# Editing a nanobody against IscA

The target was the bacterial iron-binding protein IscA.

Target sequence: MAISLTESAADRVREYLDRRGAGVGLRLGVKKTGCSGFAYVINYADDVCPDDVVFEHRAVKIVVDKGSLPLIDGTEVDFVRQGLNEAFKFRNPNVKGECGCGESFNV

Starting nanobody: QVQLVESGGGLVQPGRSLRLSCAASGYTFSYNDMAWYRQAPGKQRELVASISDYGKTYYADSVKGRFTISRDNGKNTVYLQMNSLKPEDTAVYYCNVELLGYWGQGTQVTVSS

Structure prediction before any mutation:
Amino acid sequence: MAISLTESAADRVREYLDRRGAGVGLRLGVKKTGCSGFAYVINYADDVCPDDVVFEHRAVKIVVDKGSLPLIDGTEVDFVRQGLNEAFKFRNPNVKGECGCGESFNV
Amino acid sequence: QVQLVESGGGLVQPGRSLRLSCAASGYTFSYNDMAWYRQAPGKQRELVASISDYGKTYYADSVKGRFTISRDNGKNTVYLQMNSLKPEDTAVYYCNVELLGYWGQGTQVTVSS
Repeated sequence: MAISLTESAADRVREYLDRRGAGVGLRLGVKKTGCSGFAYVINYADDVCPDDVVFEHRAVKIVVDKGSLPLIDGTEVDFVRQGLNEAFKFRNPNVKGECGCGESFNV
Repeated sequence: QVQLVESGGGLVQPGRSLRLSCAASGYTFSYNDMAWYRQAPGKQRELVASISDYGKTYYADSVKGRFTISRDNGKNTVYLQMNSLKPEDTAVYYCNVELLGYWGQGTQVTVSS
């Protein structure tokens, strides 16, 4: 029903926004890739447009366009360390398959 | 997987210009804010400039008016035009995909007479 962040993800987003000095929150969405897949779009939100839905979790605003929401509703965004890399990961209950890196998925 | 390759660094005299390039690959890359950071010896890595997927830019005060960030989403490439270079601009410059935490290996820029 909503987008959530783990504490580690929320901490990292707040840190990035503070360093950047601009932005109202996190923008999360999807974009179609190829014929049958979707990729996550995670970025700063600089504003909120009329077609956006705004969630707030752990003191982070999460901005999602209405077209993306059905594909990612219920996603938990985590920030994890895998070896020497640190990355956001997406636990999306709508997913039927994803690539090995977790950046693309099918529904 | 996202790969970032910086190029264009070198040794230049004060007042000269350099253009850095960052070639990127990955299916989600062209939708993110892209940034250039720099790190001088003994200092923390600092944001130099960033650009959104639709072209909105931000600059550190120390480079505003001298540096220009741009991107060509068709080529998955981000540029940093650095004009009027000063010795204080000496650093390793890194290309970064904001929020995804991917960094290039960096390119050295040295401004010295």

All structures and binding effects here were computed, and none was measured experimentally.

## Step 1: L99Y+L100N

Under L99Y+L100N, predicted binding was impaired. In the binder's CDR3, Leu99 had nestled among target Tyr16, Asn43, Tyr44 and Phe88, while Leu100 lay against target Ile42. The variant could not be placed reliably. A hydroxyl may have suited that largely hydrophobic patch poorly, but neither edit was isolated. The starting nanobody remained the working design.

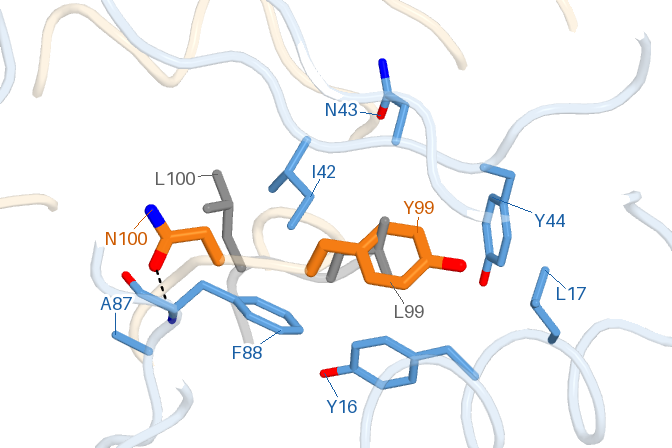
L99Y+L100N near target Tyr16, Ile42, Tyr44 and Phe88, with old side chains gray, new ones orange and target residues blue. These views use one predicted model apiece and draw its polar contacts as dashes; the text counts only contacts that most of the models share.

## Step 2: Y54E

Y54E undermined the modelled interaction and was dropped. Tyr54 in CDR2 had hydrogen-bonded to target Asp46. Glutamate would put one acid near another, a plausible cost in this arrangement, though there was no dependable pose to check.

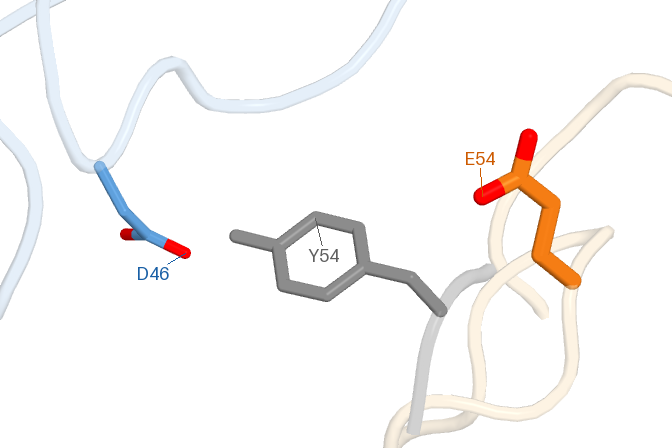
Y54E beside target Asp46.

## Step 3: N32I+L100Q

Predicted affinity was compromised with N32I+L100Q, and the pair was discarded. Both original residues had engaged target Ile42, CDR1's Asn32 by a hydrogen bond to its backbone and Leu100 by packing. An isoleucine side chain cannot make that bond, but the variant's placement was uncertain and either edit could have been responsible.

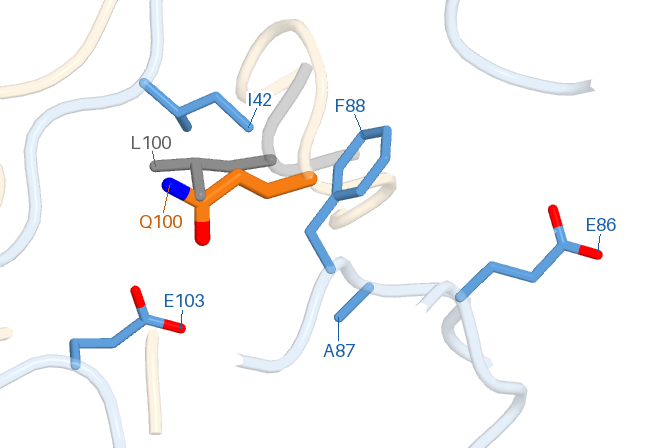
L100Q near target Ile42, Phe88 and Glu103.

## Step 4: N32G

After N32G, the binder was expected to bind more loosely, so Asn32 stayed. Glycine removed the side chain that had reached the target's Ile42 backbone, and may also have made CDR1 more flexible. No clear binding mode emerged.

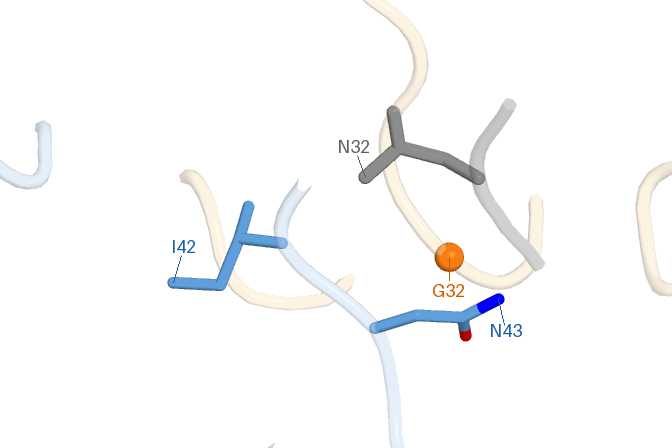
N32G beside target Ile42 and Asn43.

## Step 5: F29I+N32H+Y54E+L99F

Computed binding after F29I+N32H+Y54E+L99F was far better than that of the working design, and all four edits were carried forward. Binder Phe99 kept leucine's partners and also reached target Leu26 and Ile42, suggesting that the ring filled the hydrophobic patch more fully. Binder His32 lay against target Val41 in place of the old backbone bond, while Ile29 and Glu54 made no persistent contact.

The pose shifted as well. Binder Asp33 gave up its salt bridge to target Arg20 and its side-chain bond to Asn43, and gained a bond to the Tyr44 backbone. No single edit could take the credit, and Y54E, harmful alone, may simply have been tolerated here.

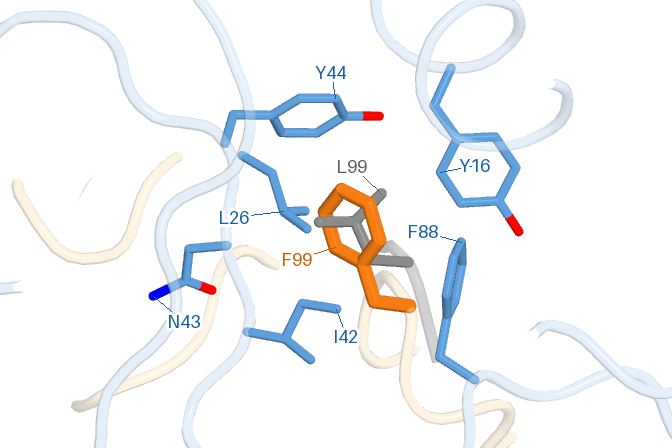
L99F among target Tyr16, Leu26, Ile42, Tyr44 and Phe88.

## Step 6: D33Y+Y58F

Carrying D33Y+Y58F, the binder formed a weaker predicted interaction than the working design, which was retained. Tyr33 in CDR1 kept aspartate's hydrogen bonds, leaned on target Arg20 and bonded to Asp46. Phe58 in CDR2 still covered target Arg20 and Ala22 but, lacking a hydroxyl, lost the bond to Asp46. That loss or the bulk at binder position 33 may have outweighed the gains.

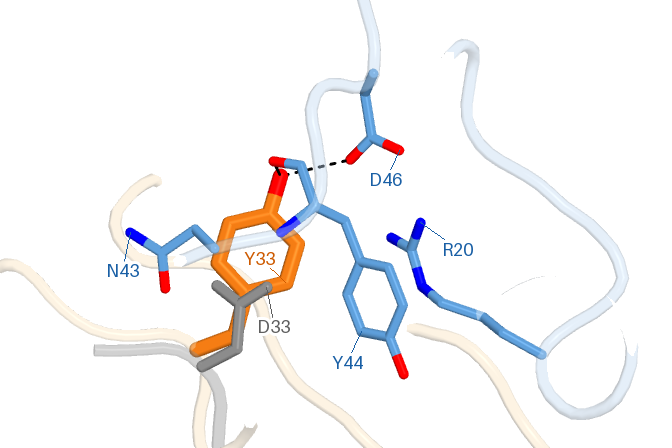
D33Y with target Arg20, Asn43, Tyr44 and Asp46.

## Step 7: E98W+F99W+L100I+Y102K

Modelled binding was severely impaired under E98W+F99W+L100I+Y102K, and the set was rejected. These CDR3 edits removed Glu98's salt bridge to target Arg19 and replaced Tyr102, which had bonded to target Glu103. Adjacent tryptophans may also have crowded the patch that held binder Phe99, although no trustworthy pose was available to show it.

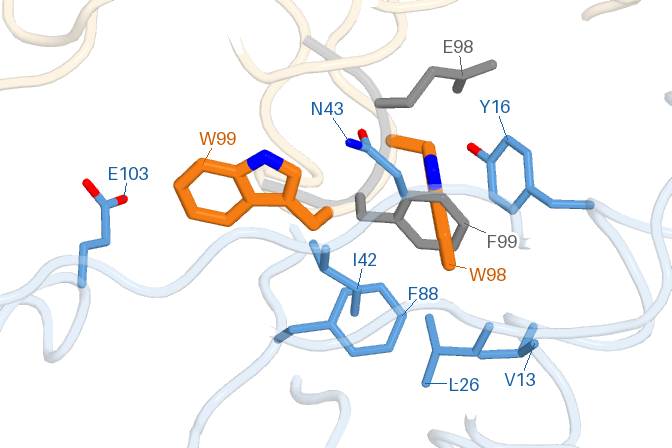
E98W+F99W near target Tyr16, Leu26, Ile42 and Phe88.

## Step 8: T28W+E98L+F99H+L100N

T28W+E98L+F99H+L100N badly undermined the predicted interaction and was not kept. Binder Thr28 had made no lasting contact, so CDR3 seemed the likelier cause. Leu98 could not pair with target Arg19, and His99 and Asn100 put polar groups where hydrophobic ones had met target Ile42, Phe88 and Phe90. The variant's geometry remained unresolved.

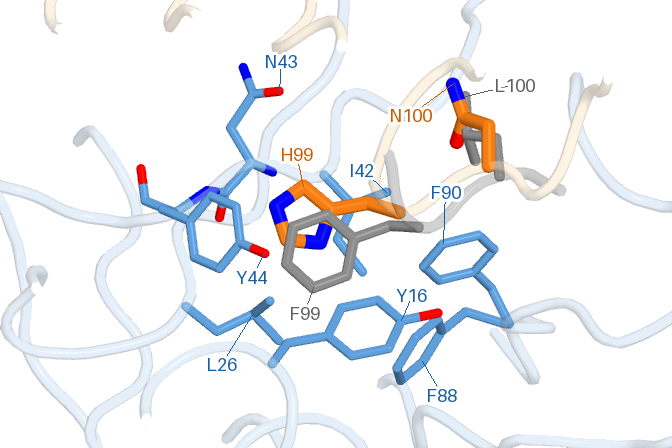
F99H+L100N laid onto the earlier design's pose, near target Tyr16, Ile42, Phe88 and Phe90.

## Step 9: Y31D+D33Y+M34V+L100R

Computed affinity fell with Y31D+D33Y+M34V+L100R, leaving the working design unchanged. Binder Asp31 and Arg100 formed salt bridges to target Lys31 and Glu103, respectively, and binder Tyr33 again bonded to target Asp46. Val34, like the methionine before it, had no stable partner.

Packing was lost, however, between binder position 100 and target Ile42 and Phe90, binder Leu47 and target Arg19, and binder Tyr102 and target Glu103. Charge pairs compete with water and may have repaid too little.

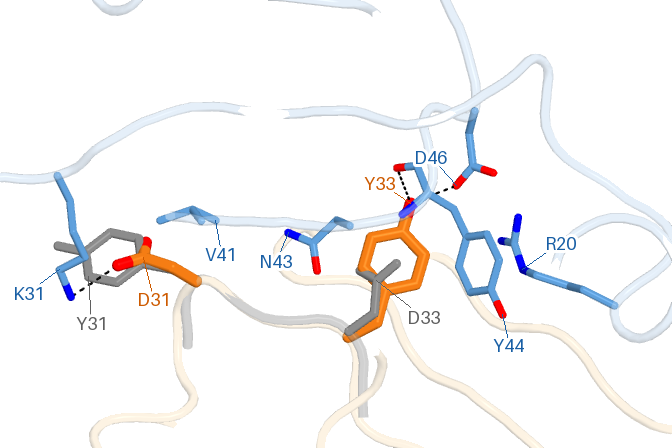
Y31D+D33Y with target Arg20, Lys31, Asn43 and Asp46.

## Step 10: Y31D+D53Y

After Y31D+D53Y, the binder was predicted to bind more tightly, and this became the working design. Tyr53 in CDR2 rested against target Asn43, which aspartate had only grazed. Binder Asp31 lost tyrosine's packing on target Lys31 and Val41 but kept its backbone bond to Asn43. Target Lys31 now bonded to binder His32 and the Thr28 backbone, perhaps because the smaller side chain left it room. Either edit, or both, could have supplied the gain.

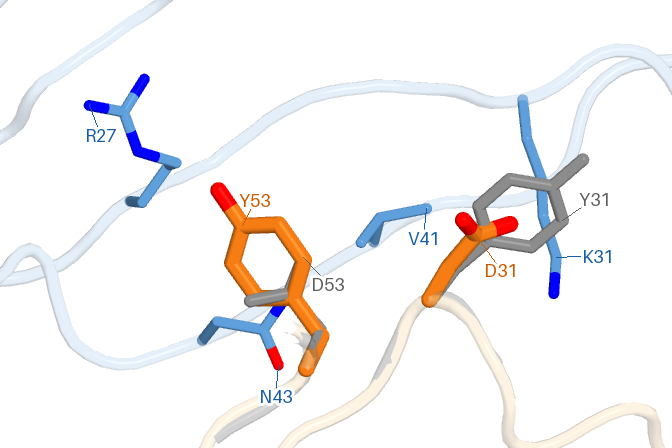
Y31D+D53Y with target Arg27, Lys31, Val41 and Asn43.

## Step 11: D33G+Y53K

Predicted binding after D33G+Y53K was far worse than that of the working design, and both edits were dropped. Binder Asp33 had held target Asn43 and Tyr44, with binder Tyr53 also against Asn43. Their replacements merely brushed that asparagine. The bonds to target Lys31 disappeared, as did framework Tyr37's bond to target Arg19, suggesting that these central contacts had supported more distant ones.

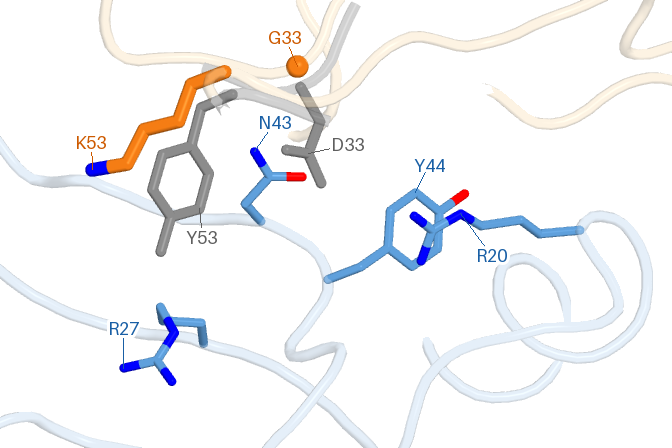
D33G+Y53K near target Arg20, Arg27, Asn43 and Tyr44.

## Step 12: K56R

With K56R, the modelled interaction roughly matched that of the working design, so Lys56 stayed. This CDR2 lysine had scarcely reached target Asp46, whereas arginine lay against it and formed a salt bridge to Asp47. The cost of shedding water may have cancelled the benefit.

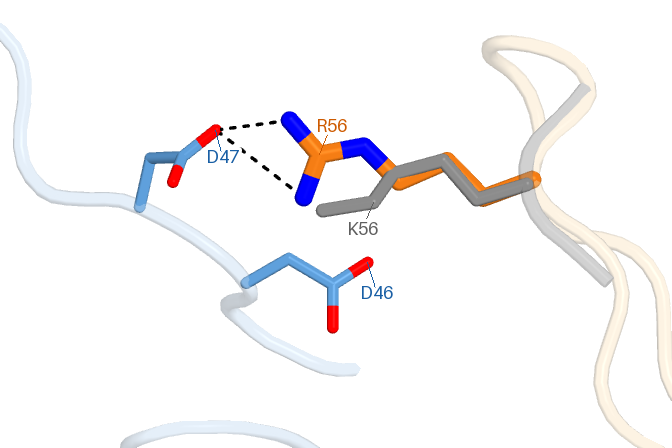
K56R beside target Asp46 and Asp47.

## Step 13: S50F

Under S50F, computed binding was greatly impaired, and the edit was discarded. Ser50 in CDR2 had only skimmed target Arg20. Phenylalanine pressed against target Arg20 and Tyr44, and binder Glu98 gained a salt bridge to target Arg19. These contacts did not explain the loss, though the ring may have been too bulky.

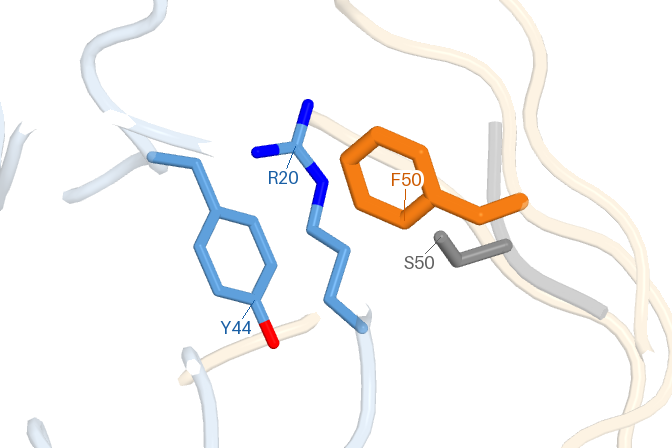
S50F beside target Arg20 and Tyr44.

## Step 14: E98G

E98G sharply weakened the predicted interaction and was rejected. Glu98 in CDR3 had lain against target Tyr44, whereas glycine made a backbone bond to target Arg12 in a shifted pose. Binder Asp33 picked up target Tyr16 and Arg20, but CDR1 lost its bonds to target Lys31 and its packing on Val41. The glutamate had probably helped orient the binder.

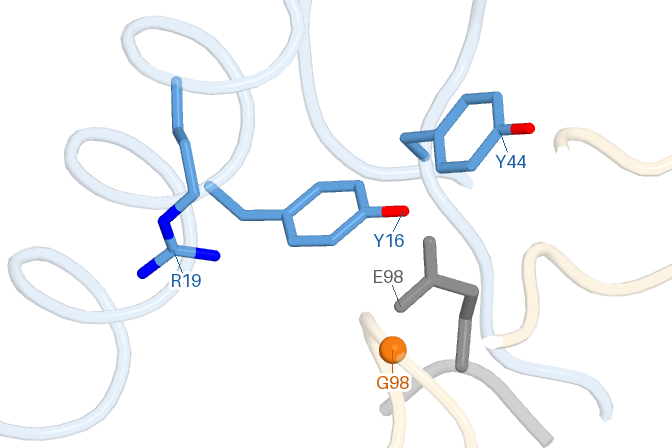
E98G near target Tyr16, Arg19 and Tyr44.

## Step 15: Y58Q

Predicted affinity was compromised by Y58Q, so the binder kept Tyr58. Its ring had covered target Arg20 and Ala22, while glutamine found no regular partner. The pose moved, with much the same exchange of CDR1 contacts as under E98G, suggesting that this ring also braced the complex.

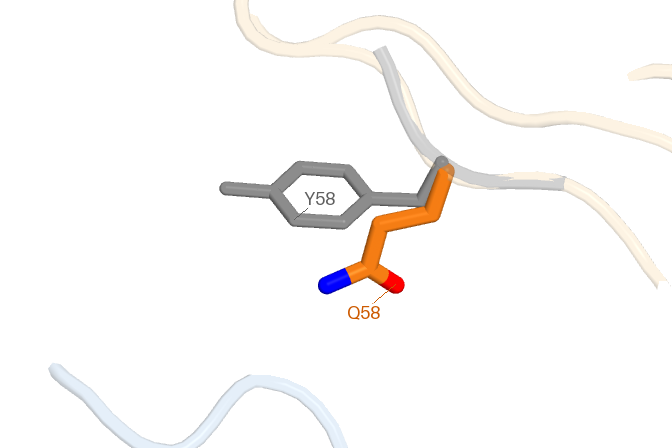
Y58Q, with the old binder laid onto the new pose.

## Step 16: L100T

After L100T, the binder was expected to bind more tightly, and the edit was kept. Leu100 in CDR3 had touched target Ile42, yet threonine made no consistent contact, so the contacts did not account for the gain. A small, branched residue might have favored a useful loop shape.

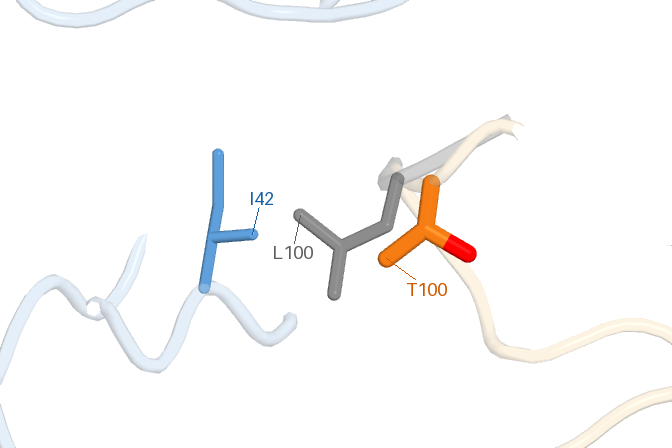
L100T near target Ile42.

## The final design

The best design carried F29I+Y31D+N32H+D53Y+Y54E+L99F+L100T. It was predicted to bind far better than the start, with a confidently modelled interface.

Final sequence: QVQLVESGGGLVQPGRSLRLSCAASGYTISDHDMAWYRQAPGKQRELVASISYEGKTYYADSVKGRFTISRDNGKNTVYLQMNSLKPEDTAVYYCNVEFTGYWGQGTQVTVSS

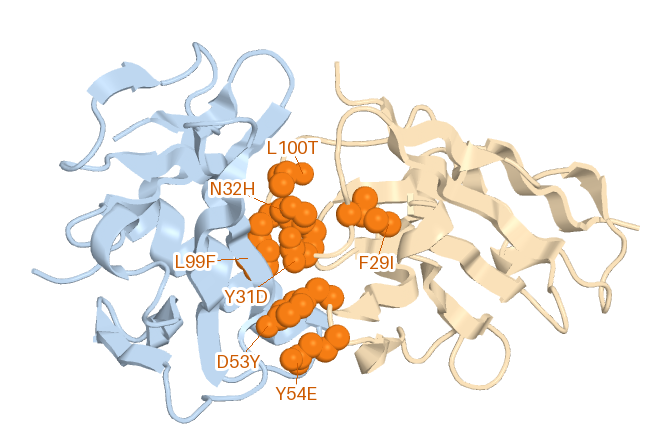
The final complex, with the target pale blue, the binder pale orange and side chains differing from the start as orange spheres.

## What IscA wants from a binder

The predictions favored a binder centered on target Ile42, Asn43 and Tyr44. Binder Phe99 filled the neighboring hydrophobic patch, and every set containing tyrosine, tryptophan or histidine there fared worse. The backbones of binder Asp31 and Asp33 bonded to target Asn43, with an aromatic Tyr53 alongside, while binder His32 engaged target Lys31 and Val41.

Around this core, the favored design met target Arg19 with the binder's acidic Glu98 and framework Tyr37 and Leu47. It also used tyrosines for both packing and hydrogen bonding: binder Tyr58 at target Arg20, Ala22 and Asp46, and binder Tyr102 at target Glu103. Threonine was preferred to leucine at binder position 100.

The predictions argued against a large ring at binder position 50, glycine at 98 and loss of the ring at 58, and every set that replaced Asp33 lost ground. Extra salt bridges did not ensure better predicted binding, so they were a poor reason to give up existing packing.